The target is the YagA protein from Enterobacterales.

Target sequence: MKVLTFKNDTVSVGDVFVSSWGYEQTNVTFYQVLSVHGKKTVTVREIRANSEYTDSMVGFKTPVLNDFTGECFKRQIKDFGDELAIKIEDFETAYKTLPEEKHRFSSYY

Starting minibinder: QAFLVRVRVNGKVVERKNAPPDGDNIVVYFTYDEGETYRATATITENDDGTFTATVTVVDENDVEYEATATAYRKDDQPFLDVDVTIQ

Structure prediction before any mutation:
């Protein structure tokens, strides 16, 4: 099985990346690696999330592995040293996360 | 140009967010130890030489301030904002 190797971490099929972005609100989106290519290229696809609310508009999200949505796409891994990331859009960067980590989201602030 | 913001409480990362500035400010909310929500408000100025000067205020829901520092920098053309908070 092919594994991408970086300075302090690796990327394998099934690994999860999470983006968190926004001005006041915080949007959280998960992406799962479908395949790896070359030295730093992955094919990823969005996966659905479980939401656990702590308030009416605030909570934590965790990924639902293999629960894919949308289309897959290719990205190159950026190695920032202490984290690996992929750029989704100009304002949205996703970083490698463990699937059990909770990520704060908010619809209001 | 959105910053990758990392908030550390007592040395441990509790929040990561890709946050575009609104004017000179970035506001990030975070929770600590399943407790209340805190608000970090950072002011970032880009200097003429391309470096950043950053200050930050961190408050809880009662507007009580906590000791905090902010460091802004670029790594591989990606701006970062590190916020370090002490909560006892």
């Amino acid at each position: 099985m092919k594994v991408l190797t970086f300075k302090n971490d690796t990327v394998s099929v099934g690994d999860v990346f999470v983006s968190s972005w926004g001005y006041e609100q915080t949007n959280v989106t998960f992406y799962q690696v479908l395949s790896v290519h070359g030295k730093k290229t992955v094919t990823v696809r969005e996966i659905r999330a479980n939401s656990e609310y702590t308030d009416s508009m605030v909570g934590f999200k965790t990924p639902v592995l293999n629960d894919f949505t949308g289309e897959c796409f290719k990205r190159q891994i950026k190695d920032f040293g202490d984290e690996l990331a992929i750029k989704i859009e100009d304002f949205e960067t996703a970083y490698k996360t463990l699937p059990e980590e909770k990520h704060r989201f908010s619809s209001y602030y | 140009q959105a910053f990758l913001v990392r908030v550390r409480v007592n040395g441990k990362v509790v929040e990561r967010k890709n946050a575009p500035p609104d004017g000179d400010n970035i506001v990030v909310y975070f929770t600590y130890d399943e407790g209340e929500t805190y608000r970090a408000t950072a002011t970032i100025t880009e200097n003429d030489d391309g470096t950043f000067t950053a200050t930050v205020t961190v408050v809880d829901e009662n507007d009580v301030e906590y000791e905090a520092t902010a460091t802004a920098y670029r790594k591989d053309d990606q701006p970062f904002l590190d916020v370090d908070v002490t909560i006892q």

All structures and binding outcomes here are computed predictions, and none has been checked by experiment.

The first design makes the replacement P20M in a binder loop, and predicted binding is stronger. Proline and methionine both rest against the target's Y23, while the binder's N18 loses a backbone hydrogen bond to target G22. The flexible methionine may fit the aromatic ring better, though the contacts don't settle this. P20M is carried forward in the working design.

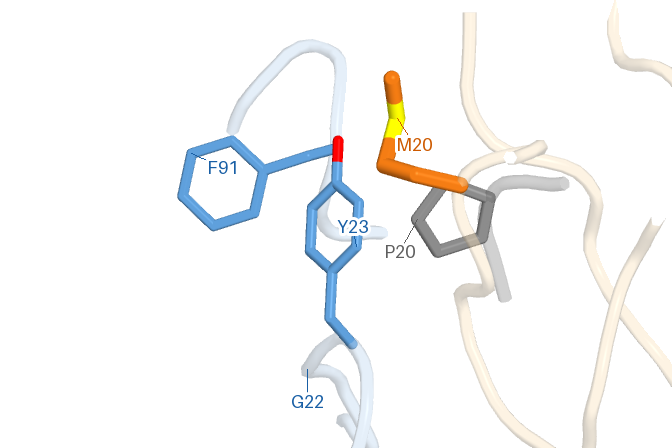
P20M beside target G22, Y23 and F91, with the old side chain in gray, the new one in orange and target residues in blue. In every panel, a dashed line is a polar contact in that particular model; a bond that most other predictions lack is treated as absent in the text.

Next come T41E in strand 4 and P79L in strand 7, and the design ranks higher. Neither position keeps a steady contact with the target, before or after. Elsewhere, binder R16 settles against target E83 and the backbone of binder D76 gains a hydrogen bond to target K78, while binder K75 stops leaning on target F80. The benefit looks indirect and can't be assigned to either replacement. Both are kept.

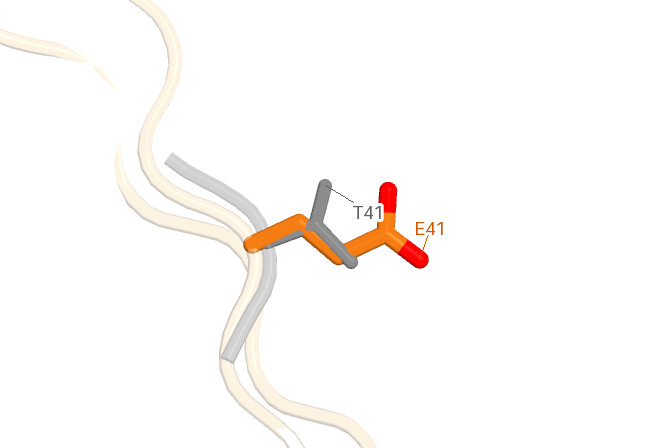
T41E, with no target residue near enough to draw.

Pairing L4G with R6K in strand 1 makes predicted binding far weaker. L4 only grazes target E83 and T93, but R6 forms salt bridges with target D82 and E83. After the change, the binder can't be placed reliably. Glycine may loosen the strand, or lysine may not match arginine's reach across the acidic patch. The working design stays as it is.

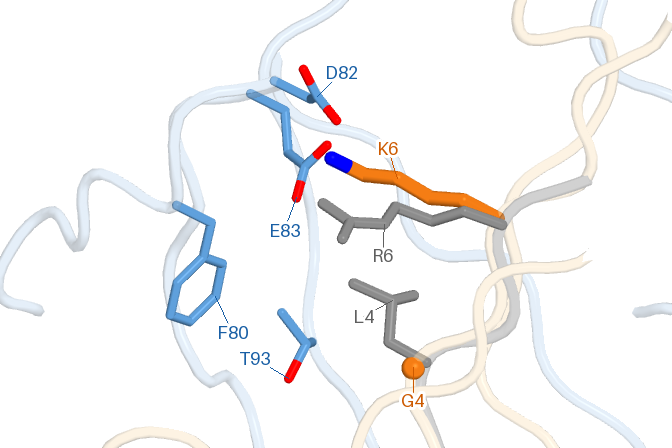
L4G and R6K laid onto the earlier pose, near target F80, D82, E83 and T93.

With D77E in a loop and F80Y in strand 7, the design ranks far lower. In the working design, D77's backbone hydrogen-bonds to target K87, and the binder's F80 lies against the target's own F80. The variant has no dependable pose to show which replacement is responsible, and both are dropped.

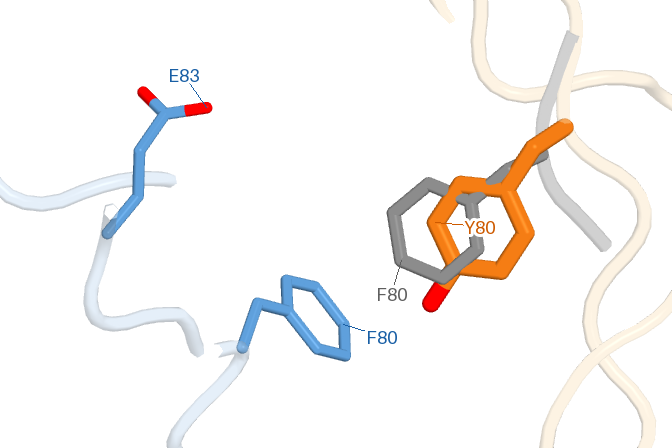
The binder's F80Y next to target F80 and E83.

N18A, in strand 2, weakens predicted binding sharply. N18 pairs backbone to backbone with target S20, uses its side chain to hydrogen-bond to the backbone of target S20 and T93, and nestles against target W21 and E92. Alanine can't make those side-chain bonds, which may be why no convincing complex emerges.

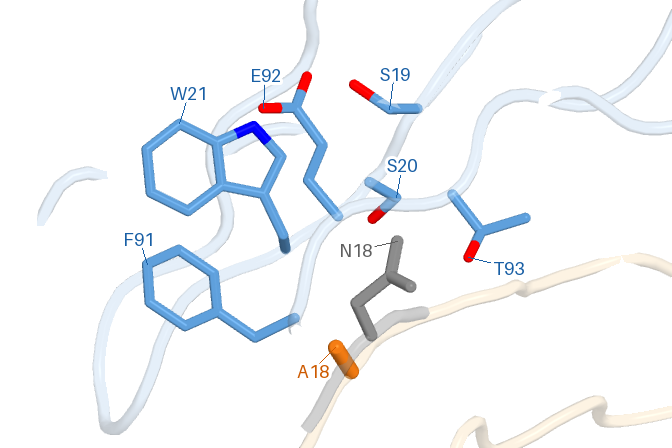
N18A among target S19, S20, W21, F91, E92 and T93.

At the same position, N18L ranks far below the working design. Again the binder's placement is uncertain. Leucine is about the size of asparagine but has no amide, suggesting that filling the space is not enough where the target offers polar backbone groups. N18 stays.

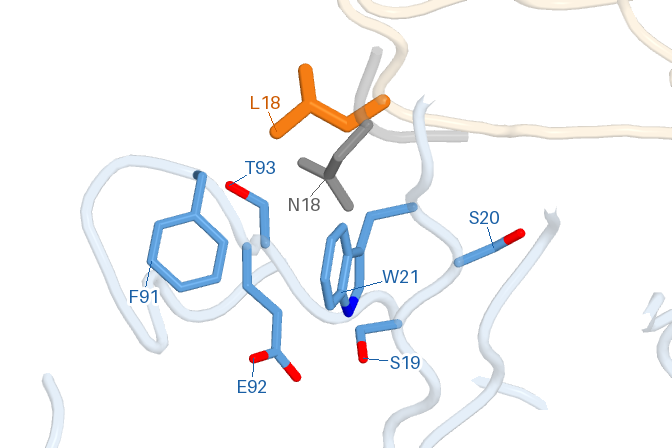
N18L among target S19, S20, W21, F91, E92 and T93.

One residue earlier in strand 2, K17N gives weaker predicted binding. The long lysine runs along target S20, W21, G22 and T26, hydrogen-bonding to T26 and the backbone of Q25. Asparagine bonds to target S20 and the backbone of W21 instead, and seems too short to reach the far end of that stretch. A new contact between binder V27 and target Y23 doesn't compensate, so lysine remains.

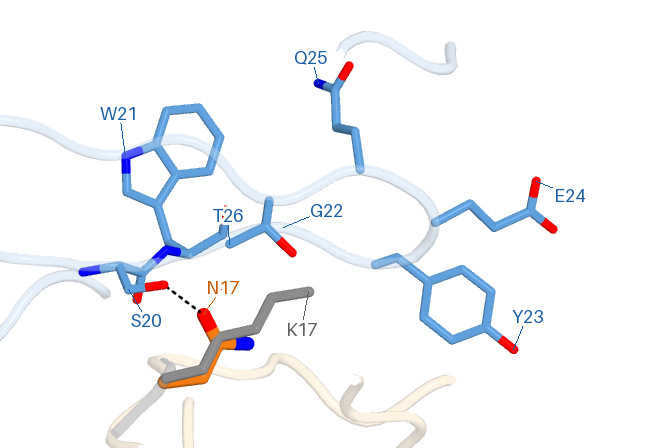
K17N along the target segment from S20 to T26.

Combining N18H with T37E in strand 4 puts the design much lower in the ranking. The new contacts look attractive: histidine pairs its backbone with target S20 and G22 and hydrogen-bonds to target E92 and T93, while E37 turns a faint touch on target R104 into a salt bridge. However, position 18 loses its side-chain bond to the S20 backbone, binder D76 loses its backbone bond to target K78, and binder Q78 leaves target F80. These losses may outweigh the gains. Neither replacement is kept.

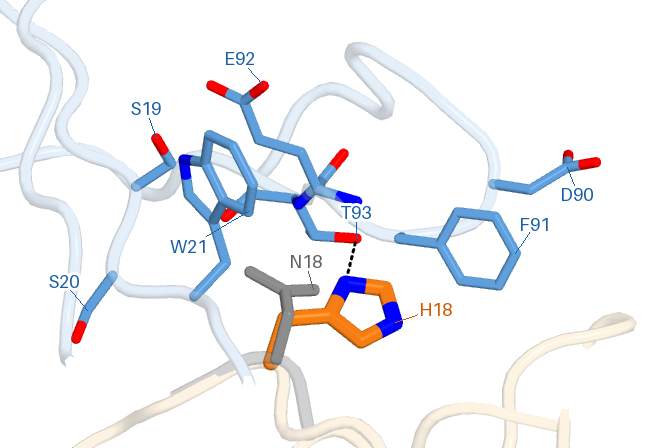
N18H between target S19 to W21 and D90 to T93.

K75F, in strand 6, strengthens predicted binding. The lysine hydrogen-bonds to the backbone of target F80, whereas phenylalanine packs against that residue. A nonpolar ring plausibly suits this aromatic spot better than a flexible, charged chain. K75F joins the working design.

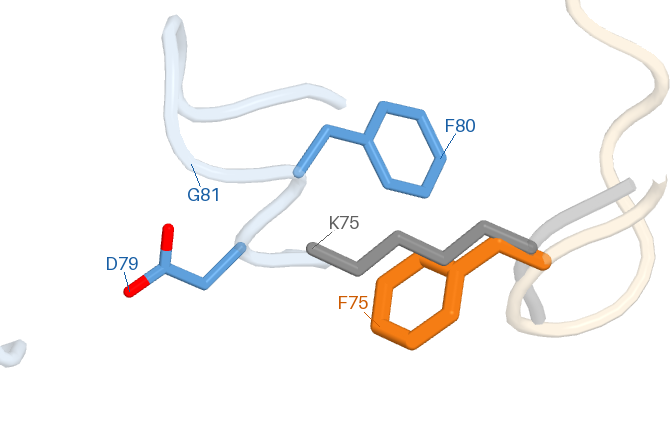
K75F beside target D79, F80 and G81.

Two replacements in strand 3, Y29A and T31M, together rank higher. Both original residues merely brush target R104. Now A29 and nearby binder V27 sit against target Y109, and M31 reaches target F60 and R104. Removing the bulky tyrosine may let the strand approach while methionine adds nonpolar surface, but their contributions can't be separated. Both carry forward.

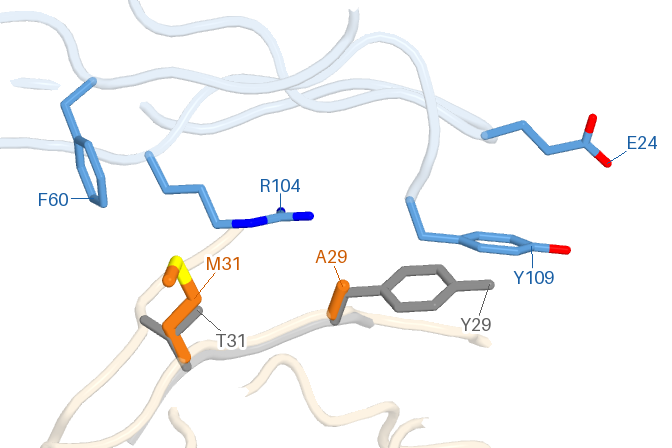
Y29A and T31M with target E24, F60, R104 and Y109.

Predicted binding is weaker for F75A in strand 6 combined with Q78L in strand 7. Alanine nearly loses touch with target F80. Leucine contacts target K78, F80 and K87 but gives up glutamine's hydrogen bond to target T93. Binder D76 and D77 gain salt bridges to target K78, while D76 loses its backbone bond there. Either the missing ring or the lost hydrogen bonds could explain the drop, and the pair is discarded.

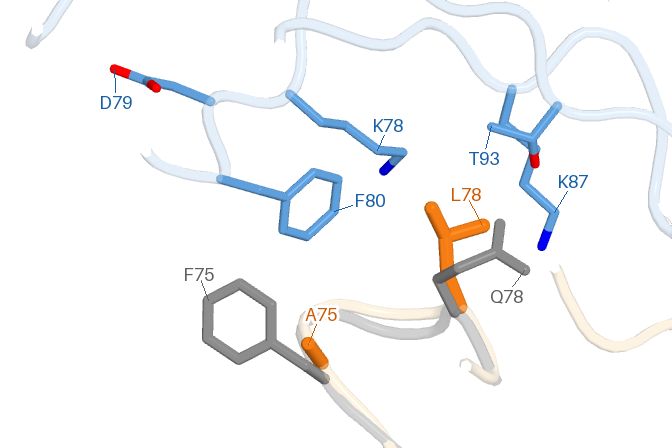
F75A and Q78L near target K78, D79, F80, K87 and T93.

R8K in strand 1 and E15N in strand 2 leave the ranking about the same. Lysine preserves arginine's salt bridge with target D82, and position 15 gives up only a glancing contact with target S20. A positive charge appears sufficient at position 8. The working design keeps R8 and E15.

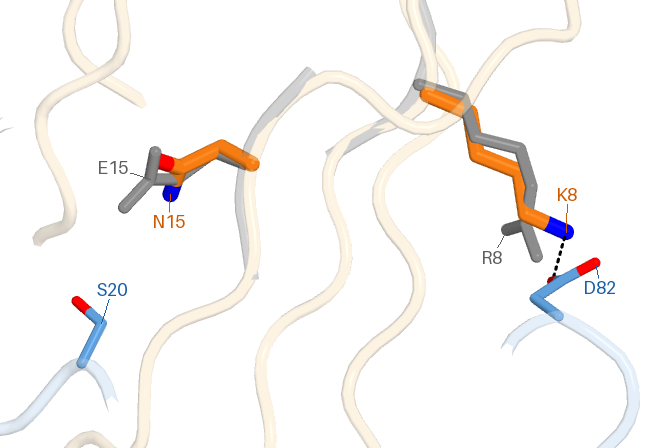
R8K and E15N with target S20 and D82.

Back in strand 6, F75Y makes little difference to predicted binding. Either ring lies against target F80, and the added hydroxyl finds no new partner. This fits the idea that the ring is what matters here. F75 is retained.

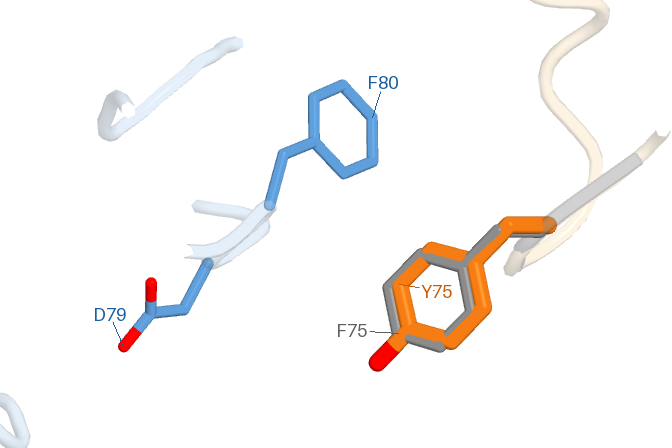
F75Y next to target D79 and F80.

The strand 1 replacement R6Y ranks far lower. Tyrosine still touches target E83 but can't form arginine's salt bridge, and a restored backbone bond between binder N18 and target G22 doesn't make up for it. Charge pairing probably matters here, although the earlier L4G and R6K design leaves open whether lysine alone would serve. R6 stays.

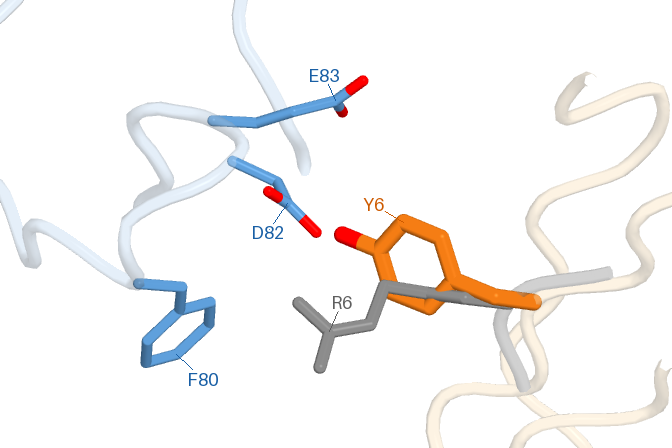
R6Y facing target F80, D82 and E83.

A2W, in the loop at the binder's N-terminus, gives much weaker predicted binding. Alanine touches only target F91, while tryptophan also spreads over target W21, G22 and Y23. Meanwhile, binder N18 gains a backbone bond to target G22 but loses its side-chain bond to the S20 backbone and its packing against T93. The large ring seems to disturb N18's fit, and alanine is kept.

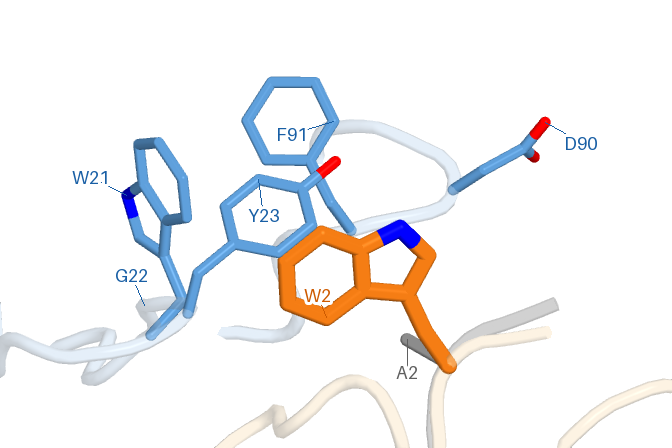
A2W among target W21, G22, Y23, D90 and F91.

With N18V in strand 2, the design falls far down the ranking. The pose shifts: valine pairs its backbone with target G22 instead of S20 and rests on target Y23 and F91. Binder K17 comes away from target S20, W21 and G22, though L4, R6 and R16 on the binder find new contacts. N18 remains. None of its replacements reproduces the side-chain bond to the S20 backbone, which suggests that this bond helps hold the strand in register.

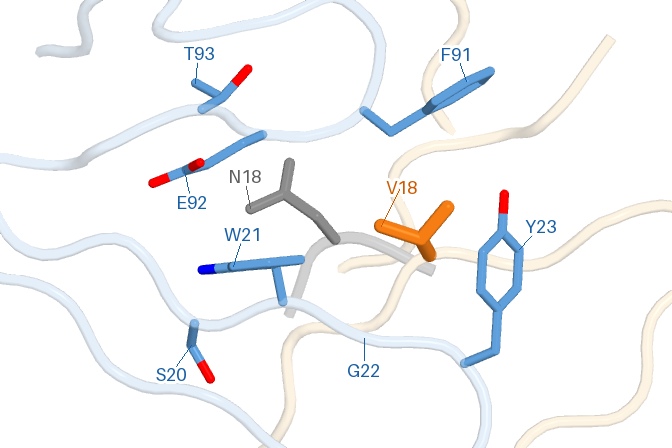
N18V with target S20 to Y23 and F91 to T93.

A29R in strand 3 together with Q78V in strand 7 ranks lower. Arginine still meets target Y109, but binder V27 no longer does. Valine stays on target F80 without glutamine's hydrogen bond to target T93, and binder D76 trades its backbone bond to target K78 for a salt bridge. Crowding near Y109 and the lost hydrogen bonds are both plausible causes. Neither replacement is adopted.

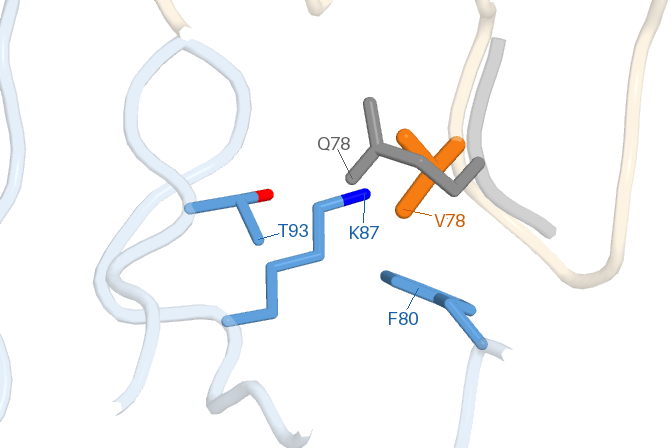
Q78V near target F80, K87 and T93.

On its own, F80Y in strand 7 makes predicted binding far weaker. The ring still meets target F80, but binder Q78 loses that contact, binder N18 stops packing against target T93, and binder D76 again swaps its backbone bond for a salt bridge. The extra hydroxyl may fit poorly and unsettle its surroundings. F80Y is dropped, and it could be enough to explain the earlier result with D77E.

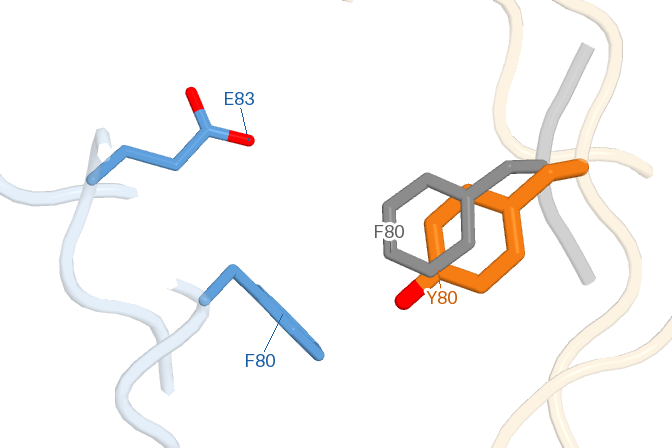
The binder's F80Y beside target F80 and E83.

The loop replacement D22P ranks about level with the working design. Proline stays against target Y23 but loses aspartate's hydrogen bond to it, while binder R39 picks up a contact with target Y109. These changes may cancel or simply matter little. D22 is kept.

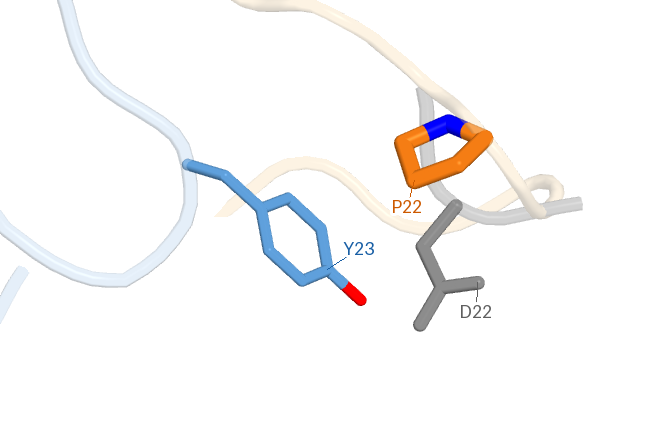
D22P beside target Y23.

The best design overall carries P20M, Y29A, T31M, T41E, K75F and P79L. It ranks far above the starting design, and its interface is predicted with confidence.

Final sequence: QAFLVRVRVNGKVVERKNAMPDGDNIVVAFMYDEGETYRAEATITENDDGTFTATVTVVDENDVEYEATATAYRFDDQLFLDVDVTIQ

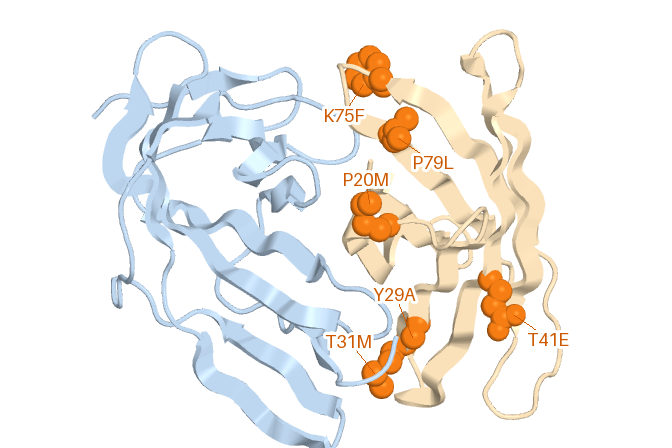
The final complex, with the target in pale blue, the binder in pale orange and side chains that differ from the start as orange spheres.

Against this target, the predictions favor a binder anchored through strand 2. Position 18 wants asparagine, whose amide bonds to the backbone of target S20 and T93, and position 17 suits a long lysine that reaches target Q25 and T26. Positive side chains at binder positions 6, 8 and 16 complement target D82 and E83, with arginine favored at 6 and lysine apparently tolerated at 8.

Around that polar core, the predictions favor nonpolar contact with the target's aromatic residues. Target F80 is best met by phenylalanine or tyrosine at binder position 75, phenylalanine at 80, and probably glutamine at 78, which also bonds to target T93. Alanine at 29 paired with methionine at 31 suits target Y109, F60 and R104, and methionine is preferred to proline at binder position 20.

The changes to avoid are replacing the binder's N18, shortening K17, removing the charge at 6, adding a hydroxyl at 80 and putting a bulky ring at 2. In these predictions, extra contacts and new salt bridges tend not to pay when they come at the cost of the hydrogen bonds made by binder N18, D76 and Q78.